# Fitting an antibody to a charged helical site on S-adenosylmethionine decarboxylase

This site on bacterial S-adenosylmethionine decarboxylase proenzyme mixes acids and bases with aromatic and aliphatic side chains. A binder has to cover the nonpolar surface while finding partners for the charges it takes away from water. All structures and outcomes here are computed, and none is measured.

Target sequence: MNRDPLFECEIKLGTHIIVDAWGCPQNLLNDKETIAYITREAVRVSGATLINLCVHRFSPHGITATATLAESHLAIHTWPEHGYLGMDLFFCGAGAPDWAAKYVILTSEASTIEIRELSRGMLPIR

Starting antibody Fv: VH: EVKLVESGGGLVKPGGSLKLSCAASGFTFDEYKMSWVRQTPEKRLEWVVSIYSDGESYYLDSVKGRFTVSRDNARNILYLQMTSLRSEDTAMYFCARVEPPVPFLSGGLDVWGAGTSVTVSS VL: DVLMTQTPLSLPVSLGDQASISCRSSQTLDGKYNKAYLDWFLQKPGQSPKLLIYKVSNRASGVPDRFSGSGSGTDFTLKISRVEAEDLGVYYCFQYLNDVFTFGGGTKLEIK

Modelled complex:
């Protein structure tokens, strides 16, 4: 319901933050324990509740971390050979997903960052 | 307090075997990569092996096929099984924790044990 | 693998002297997308090595400001502005750019 005061009632079921981070250190991006640490801490600073964390390192390099949260999910994907970290973060309700995104950006040591925020599950407004 | 305590060192003949242990306490052991590092009688430090929490490991070339690292995350113990030992394996063996290299942490080998001595003598 | 070469191997000093230790790598530690992951350790007699400087120039907790690190690429330097007795021991540079770690050969700081 009430999100933007500009003459409308808008209801969204969630917020989706998408981060592209470039110029990240290769050894950070290709270390499973480091990516796991960043993911857990991002969840903690957002105030979300971690249900399950899965971290997989691909051959010859690259990591995917997926966190199931009571508040939906956080995922991180890395391409060490390109210095790239991608994060997507789906939060339901009025949680604090921006703090998780800020933490991931800070700890990634990226030189270039692109951030997008999408409203998800938009209910019809009349 | 973070603590690492090695044991299992001793005297062994060339070609022999020995198993080292490292008991860890004071931290969430199953969230850290761990390493073995050795120091030769000439005081040269040499990284031997690292092992991720899930068992994936990387070895110094000269020990591949002879040394096997393993970990028991339920008991917080790191192991090093050494076989086909050579005189050049004579060293003090240290257990070390690998800290994630993120901006808020020092990174690298942040906590070391006191070491356990291995002597390979013919 | 990355070869790490330290010079000098032995550095005799008088207390209060300045000291300088060089570390050179066989490959750039700056990598394509990496910052230099070059640490310095001090091993005092009878002790395990202890972290002194991390990521080229950052002092570890409790390390006095008379220690400073610098460098980039393949060339790194540790300086001690005024040597004190507790600084004596063996200094090692260390790289952990990838999964294979290497140490320099060590530099023994000792009294003349």
């Amino acid at each position: 319901m009430n999100r933007d005061p500009l003459f409308e009632c808008e209801i969204k079921l969630g917020t989706h933050i998408i981060v592209d981070a470039w110029g990240c250190p290769q050894n950070l991006l290709n270390d499973k324990e480091t990516i796991a640490y960043i993911t857990r801490e991002a969840v903690r600073v957002s105030g979300a509740t971690l249900i399950n964390l899965c971290v997989h390192r691909f051959s010859p390099h690259g990591i995917t971390a997926t966190a199931t949260l009571a508040e939906s999910h956080l995922a991180i994907h890395t391409w060490p050979e390109h210095g790239y970290l991608g994060m997507d973060l789906f939060f339901c309700g009025a949680g604090a997903p921006d703090w998780a995104a800020k933490y991931v950006i800070l700890t990634s040591e990226a030189s270039t960052i692109e951030i997008r925020e999408l409203s998800r599950g938009m209910l019809p407004i009349r | 307090e973070v603590k690492l305590v090695e044991s299992g060192g001793g005297l062994v003949k060339p070609g022999g075997s020995l198993k080292l242990s490292c008991a860890a306490s004071g931290f969430t052991f199953d969230e850290y990569k761990m390493s073995w590092v050795r120091q030769t009688p000439e005081k040269r430090l040499e990284w031997v092996v690292s092992i991720y929490s899930d068992g994936e490991s990387y070895y110094l070339d000269s020990v591949k096929g002879r040394f096997t690292v393993s970990r028991d995350n339920a008991r917080n113990i790191l192991y090093l099984q050494m076989t086909s030992l050579r005189s050049e394996d004579t060293a003090m063996y240290f257990c070390a924790r690998v800290e994630p290299p993120v901006p808020f942490l020092s990174g690298g080998l942040d906590v070391w044990g006191a070491g356990t001595s291995v002597t390979v003598s013919s | 693998d990355v070869l790490m070469t330290q010079t000098p191997l032995s550095l005799p000093v008088s207390l209060g002297d300045q000291a300088s230790i060089s570390c050179r790598s066989s490959q750039t530690l700056d990598g394509k997308y990496n910052k230099a992951y070059l640490d310095w350790f001090l091993q005092k007699p009878g002790q395990s090595p202890k972290l002194l400087i991390y990521k080229v120039s950052n002092r570890a907790s409790g390390v006095p400001d008379r220690f400073s690190g610098s460098g980039s690429g393949t060339d790194f330097t540790l300086k001690i502005s005024r040597v004190e007795a507790e600084d004596l021991g063996v200094y090692y540079c260390f790289q952990y750019l990838n999964d294979v770690f290497t140490f320099g050969g060590g530099t023994k700081l000792e009294i003349k």

Numbering is sequential along each chain. HC and LC mark the binder's heavy and light chains, and residues with neither label belong to the target. Each candidate is built from the incumbent, the best design so far, and compared with it.

## The polar rim and CDR-H3

The first candidate changes HC K to H at position 33, LC Y to T at position 33 and LC K to N at position 35. The HC lysine forms a salt bridge with D31, the LC lysine forms one with E109, and the tyrosine rests on E81, H82 and G83. The predicted interaction suffers greatly. No reliable pose emerges, but the loss of charge pairing is a plausible cause.

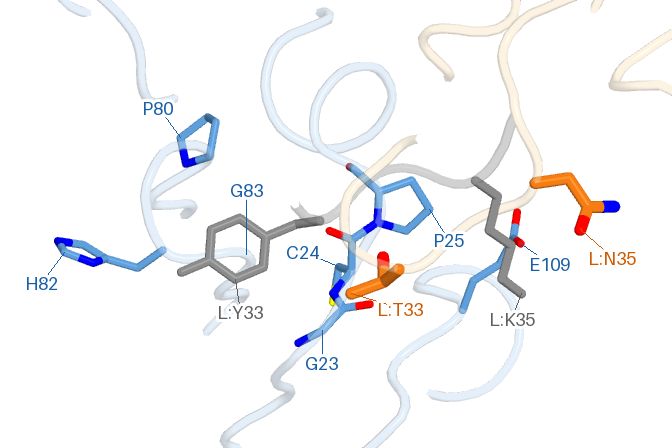
LC Y to T at 33 and K to N at 35, overlaid on the earlier pose near H82, G83 and E109, with old side chains gray, new ones orange and target residues blue. The close-ups each come from a single predicted structure, whose polar contacts are dashed; some don't hold up in repeat predictions, and the text doesn't count them.

Next come HC S to D at position 53, HC F to I at 104 and LC N to D at 34. The serine hydrogen-bonds to E33, the phenylalanine lies against Y103, L106 and T107, and the asparagine meets P25 and Q26. Against the incumbent, predicted binding is far weaker. The pose is uncertain, though an extra acid beside HC D54 may concentrate too much negative charge near E33.

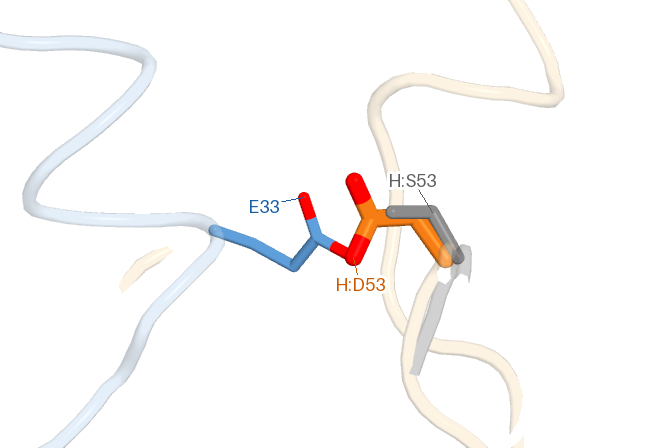
HC S to D at 53, overlaid on the earlier pose beside E33.

Another candidate pairs HC Y to F at position 32, which grazes E33, with HC G to K at 107, which has no lasting target contact. The computed effect on binding is strongly detrimental. With no dependable pose, the contacts offer no explanation, although glycine may allow a loop shape that lysine disfavors.

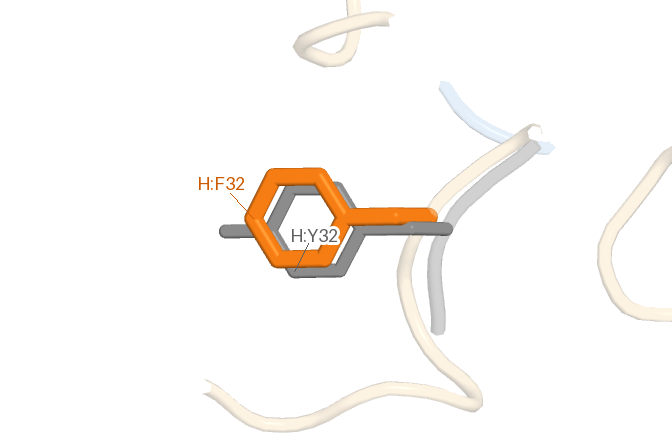
HC Y to F at 32, overlaid on the earlier pose, with no target residue close enough to draw.

HC Y to F at position 52 comes with HC V to D at 102 and HC F to R at 104. The tyrosine covers D31 through E33 and hydrogen-bonds to R57, the valine touches Y37 and I38, and the phenylalanine meets Y103, L106 and T107. Following these mutations, the target is expected to be bound far worse than by the incumbent. The geometry is unresolved, but charges probably suit this largely nonpolar patch poorly.

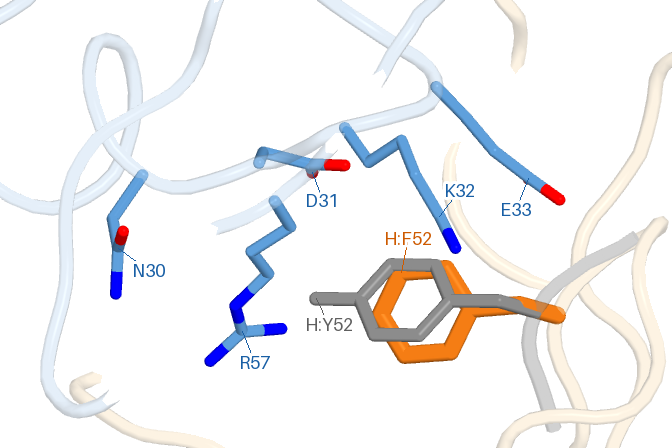
HC Y to F at 52, near D31, K32, E33 and R57.

## CDR-H2 and the light-chain loops

The next mutations are HC D to E at position 54, LC Y to W at 96 and LC D to N at 99. The HC aspartate pairs with K32, the LC aspartate pairs with R57, and the tyrosine's backbone hydrogen-bonds to N27. Once these are made, the binder is predicted to grip far more loosely than the incumbent. No clear pose results, but lengthening one acid and neutralizing the other may upset their salt bridges.

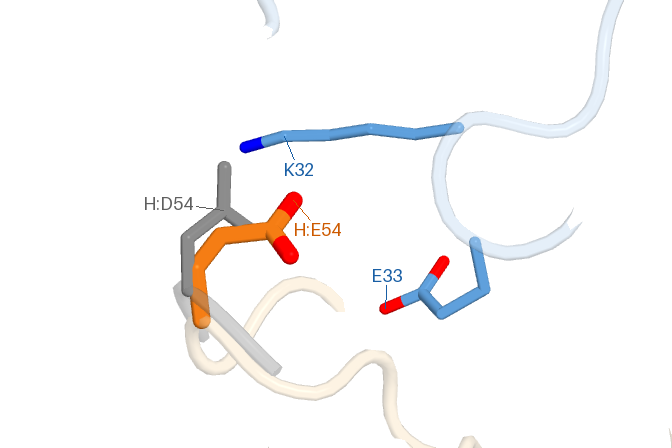
HC D to E at 54, near K32 and E33.

HC K to Y at position 33, HC Y to A at 52 and LC Y to F at 37 follow. The lysine pairs with D31, HC Y52 contacts D31 through E33 and R57, and LC Y37 touches P25 and N27 and hydrogen-bonds to E109. The set leaves a much weaker predicted binder. Its placement is uncertain, and losing a charge, a ring and a hydroxyl could each contribute.

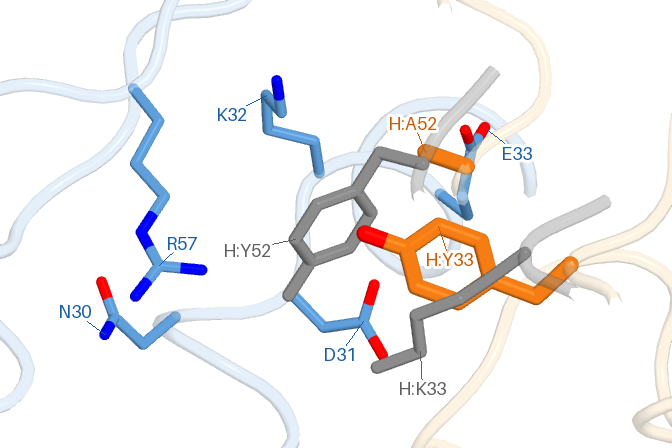
HC Y to A at 52 and K to Y at 33, overlaid on the earlier pose near D31, K32, E33 and R57.

Another candidate combines HC E to Y at position 56, HC F to W at 104 and LC Y to S at 33. The old residues respectively pair with K32, lean on the helix carrying Y103, and cover E81 through G83. The modelled interaction suffers badly. No trustworthy pose is available, though the missing acid or the bulkier ring could be responsible.

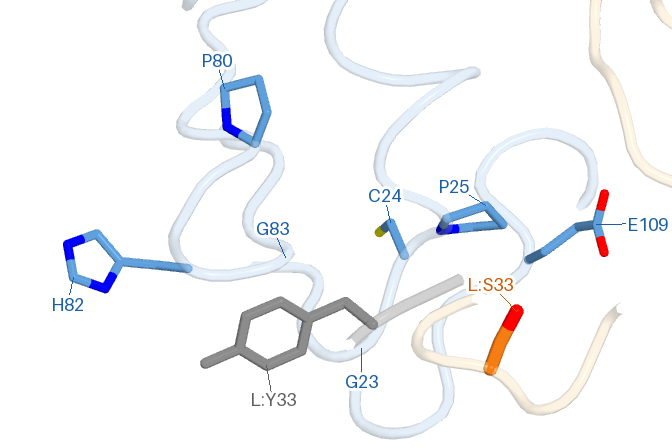
LC Y to S at 33, overlaid on the earlier pose near P25, H82 and G83.

HC Y to F at position 32 returns, now with LC Y to N at 33 and LC N to Q at 34. Beforehand, HC Y32 grazes E33, LC Y33 covers E81 through G83, and LC N34 touches P25 and hydrogen-bonds to the Q26 backbone. Against the incumbent, predicted binding is stronger, and all three mutations carry forward.

LC N33 makes a backbone-to-backbone hydrogen bond with Q26, while LC Q34 and HC F32 only brush the target. The LC K35 backbone gains a hydrogen bond to N27, while LC Y37 and LC Y96 lose theirs to E109 and N27. CDR-L1 may be settling into a better fit, but no single mutation can take the credit.

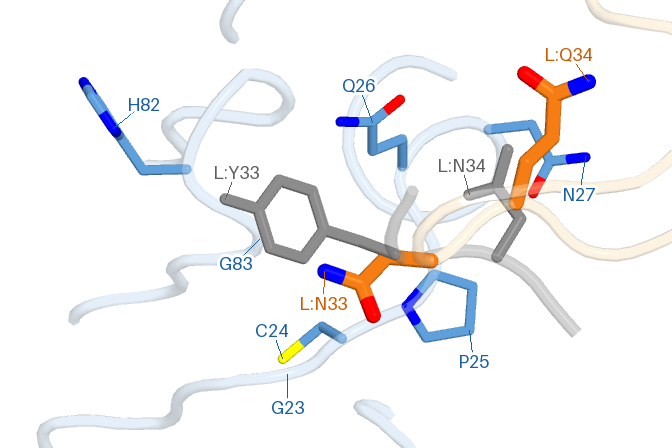
LC Y to N at 33 and N to Q at 34, near P25, Q26, N27 and H82.

## CDR-H3 against the helices

Next are HC E to G at position 99, HC F to D at 104 and HC G to K at 107. Only the phenylalanine has a steady target contact, now with L106. The predicted effect is severely detrimental. The pose is unresolved, but an acid beside leucine and an altered loop shape are both possible costs.

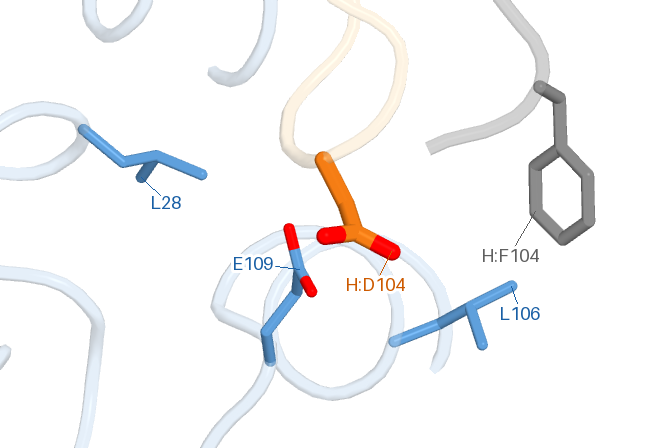
HC F to D at 104, overlaid on the earlier pose near L28, L106 and E109.

HC D to N at position 54, HC P to Y at 100 and HC F to I at 104 replace residues that contact K32, Y37 and L106, respectively. Following these mutations, the target is expected to be held far less well. No pose is reliable, though replacing a compact, rigid proline with tyrosine may distort the loop.

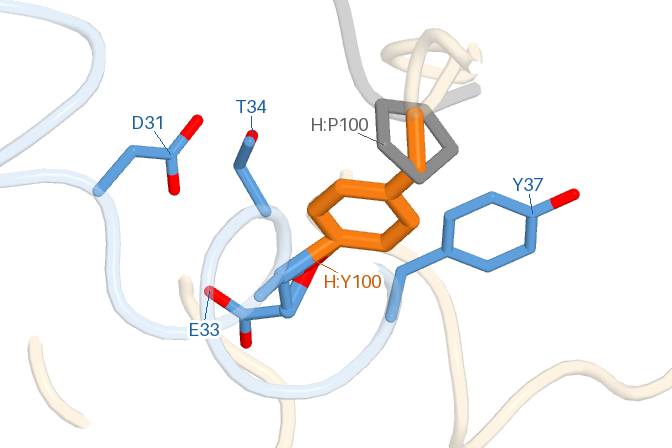
HC P to Y at 100, near D31, E33, T34 and Y37.

The next pair is HC P to L at position 101 and LC Y to K at 96. The proline rests on T34, and the tyrosine no longer has a steady contact. Once both are made, the binder is predicted to grip far more tightly, and this candidate becomes the incumbent.

HC L101 reaches N27, L28, D31 and T34, and its backbone hydrogen-bonds to T34. HC V102 gains contact with T107 and HC F104 with Y37, while LC K96 merely skims N27. Leucine offers a longer side chain and the backbone NH that proline lacks, which could explain the gain, although it is not tested alone.

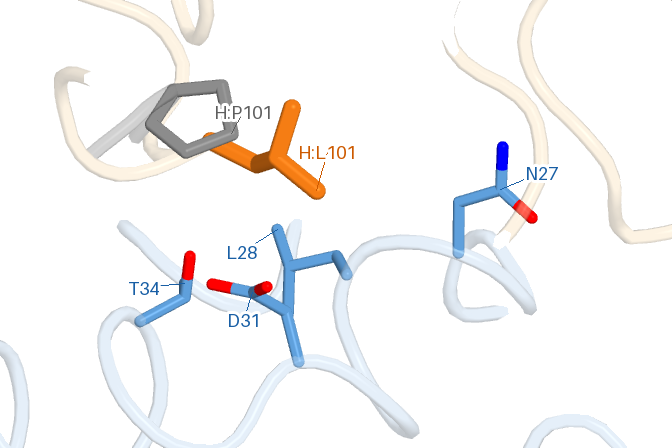
HC P to L at 101, among N27, L28, D31 and T34.

HC F to D at position 104 and HC G to K at 107 now accompany LC A to N at 36. The phenylalanine lies against Y37, Y103 and T107, while the others make no steady contact. The set leaves a far weaker predicted binder. None of the new residues engages the target, and HC V102 loses T107, suggesting that the loop tip sits less snugly.

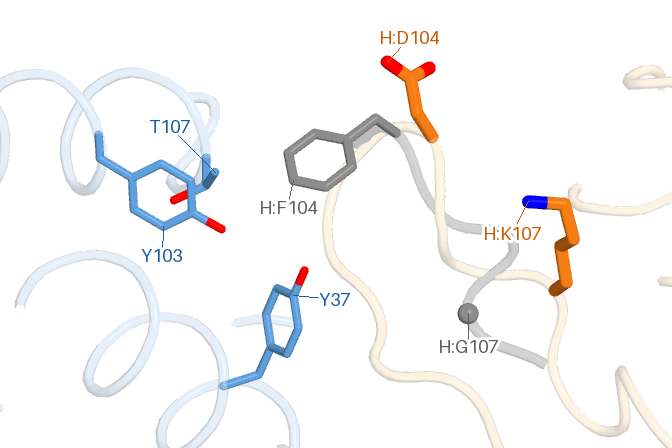
HC F to D at 104 and G to K at 107, with Y37, Y103 and T107.

The following candidate makes only HC F to D at position 104 and HC G to K at 107, replacing the same ring and glycine. The computed interaction again suffers greatly. Neither new residue holds a target contact, and the loss evidently does not require the LC mutation. Lost aromatic packing is a likely cause, but the lysine may share the blame.

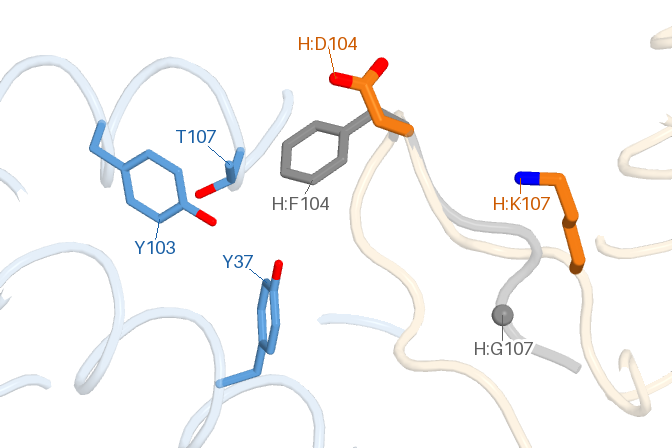
HC F to D at 104 and G to K at 107, shown with Y37, Y103 and T107.

## The K32 edge and the surrounding loops

HC S to D at position 53 is tried with HC D to P at 54 and HC F to Y at 104. The serine hydrogen-bonds to E33, the aspartate pairs with K32, and the phenylalanine meets Y37, Y103 and T107. Against the incumbent, modelled binding is stronger, and all three are kept.

HC D53 takes over the K32 salt bridge, while HC P54 has no steady contact. Moving the acid instead of adding one may be why aspartate is tolerated here. HC Y104 both touches and hydrogen-bonds to Y37 and Y103, so its hydroxyl appears to suit their polar edges. The combined gain comes despite HC Y52 and HC Y58 losing hydrogen bonds to R57.

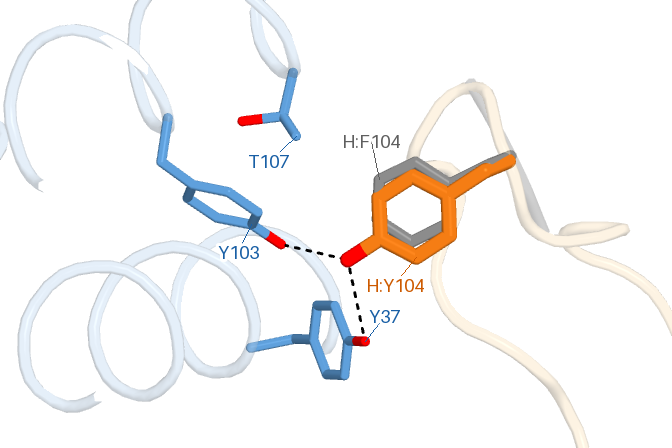
HC F to Y at 104, beside Y37, Y103 and T107.

HC F to Y at position 32 comes with HC Y to D at 52. The phenylalanine brushes E33, and the tyrosine lies across K32 and E33. The predicted effect is strongly detrimental. HC Y32 has no steady contact, HC D52 sits against E33, and HC D53 loses its K32 salt bridge. Repulsion between the acids probably unsettles this edge.

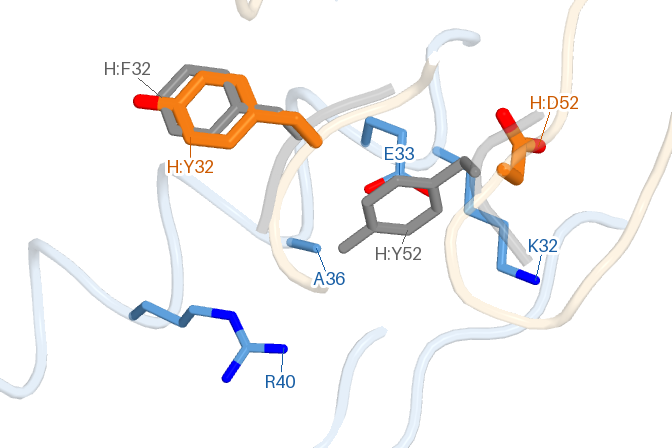
HC Y to D at 52 and F to Y at 32, near K32, E33, A36 and R40.

LC N to W at position 33 and LC D to E at 99 alter residues that make a backbone hydrogen bond with Q26 and a salt bridge with R57, respectively. Following these mutations, the target is expected to be bound far worse. Without a dependable pose, excess bulk or reach is only a possible explanation.

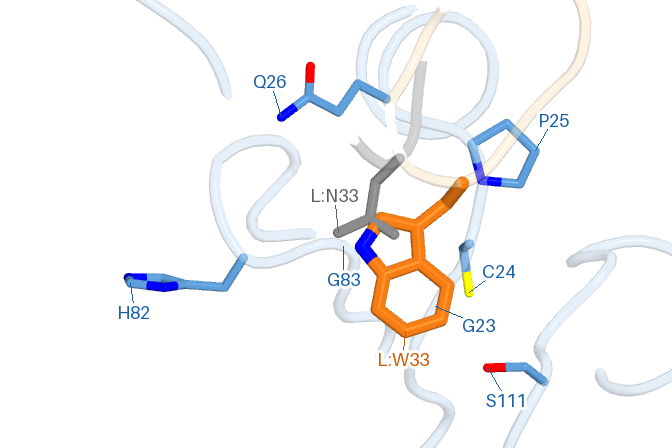
LC N to W at 33, overlaid on the earlier pose near P25, Q26 and H82.

Another candidate changes HC Y to H at position 58 and HC L to K at 101. The tyrosine skims R57, and the leucine nestles against N27, D31 and T34. Once both are made, the binder is predicted to grip far more loosely. The pose is uncertain, but burying lysine's charge may cost more than nearby D31 can repay.

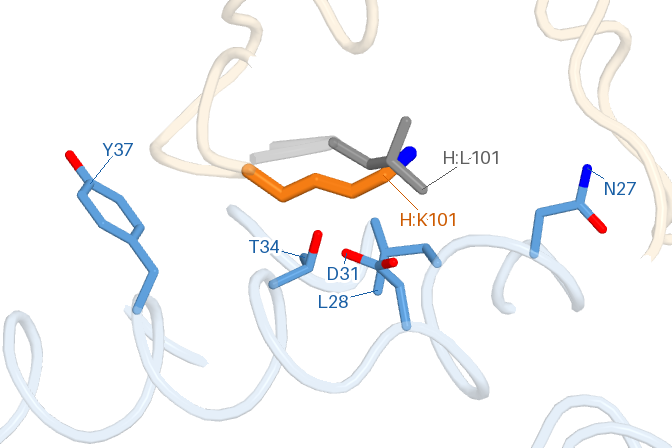
HC L to K at 101, overlaid on the earlier pose near N27, L28, D31 and T34.

## The whole interface

The best design carries HC F32, D53, P54, L101 and Y104, with LC N33, Q34 and K96. It is predicted to bind far better than the start, and its interface is modelled with confidence.

Final sequence: VH: EVKLVESGGGLVKPGGSLKLSCAASGFTFDEFKMSWVRQTPEKRLEWVVSIYDPGESYYLDSVKGRFTVSRDNARNILYLQMTSLRSEDTAMYFCARVEPLVPYLSGGLDVWGAGTSVTVSS VL: DVLMTQTPLSLPVSLGDQASISCRSSQTLDGKNQKAYLDWFLQKPGQSPKLLIYKVSNRASGVPDRFSGSGSGTDFTLKISRVEAEDLGVYYCFQKLNDVFTFGGGTKLEIK

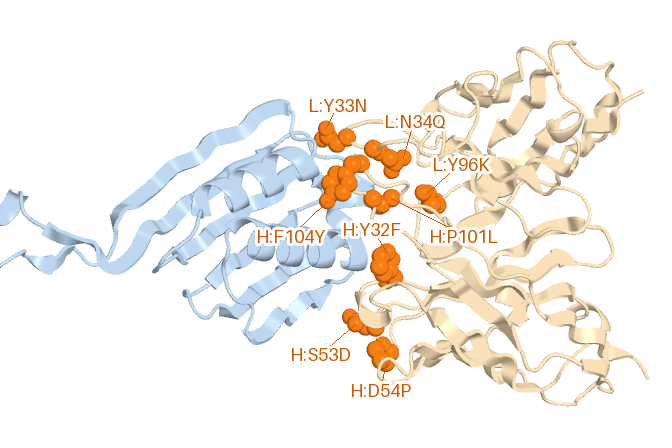
The final complex, with the target pale blue, the binder pale orange and side chains that differ from the start as orange spheres.

The predictions favor an uncharged CDR-H3 tip, with leucine at HC 101 against T34, valine at HC 102 against Y37 and I38, and tyrosine at HC 104 meeting Y37 and Y103. Around it they favor complementary charges: HC E31 with R40, HC K33 with D31, HC D53 and HC E56 with K32, LC K35 with E109, and LC D99 with R57. Tyrosine at HC 52 and a compact asparagine at LC 33 complete the preferred surface.

They disfavor new charges at HC 101, 102, 104 and 107, an acid at HC 52 beside E33, and removing a salt bridge without replacing it. Because every candidate combines mutations, these preferences for individual positions remain inferences.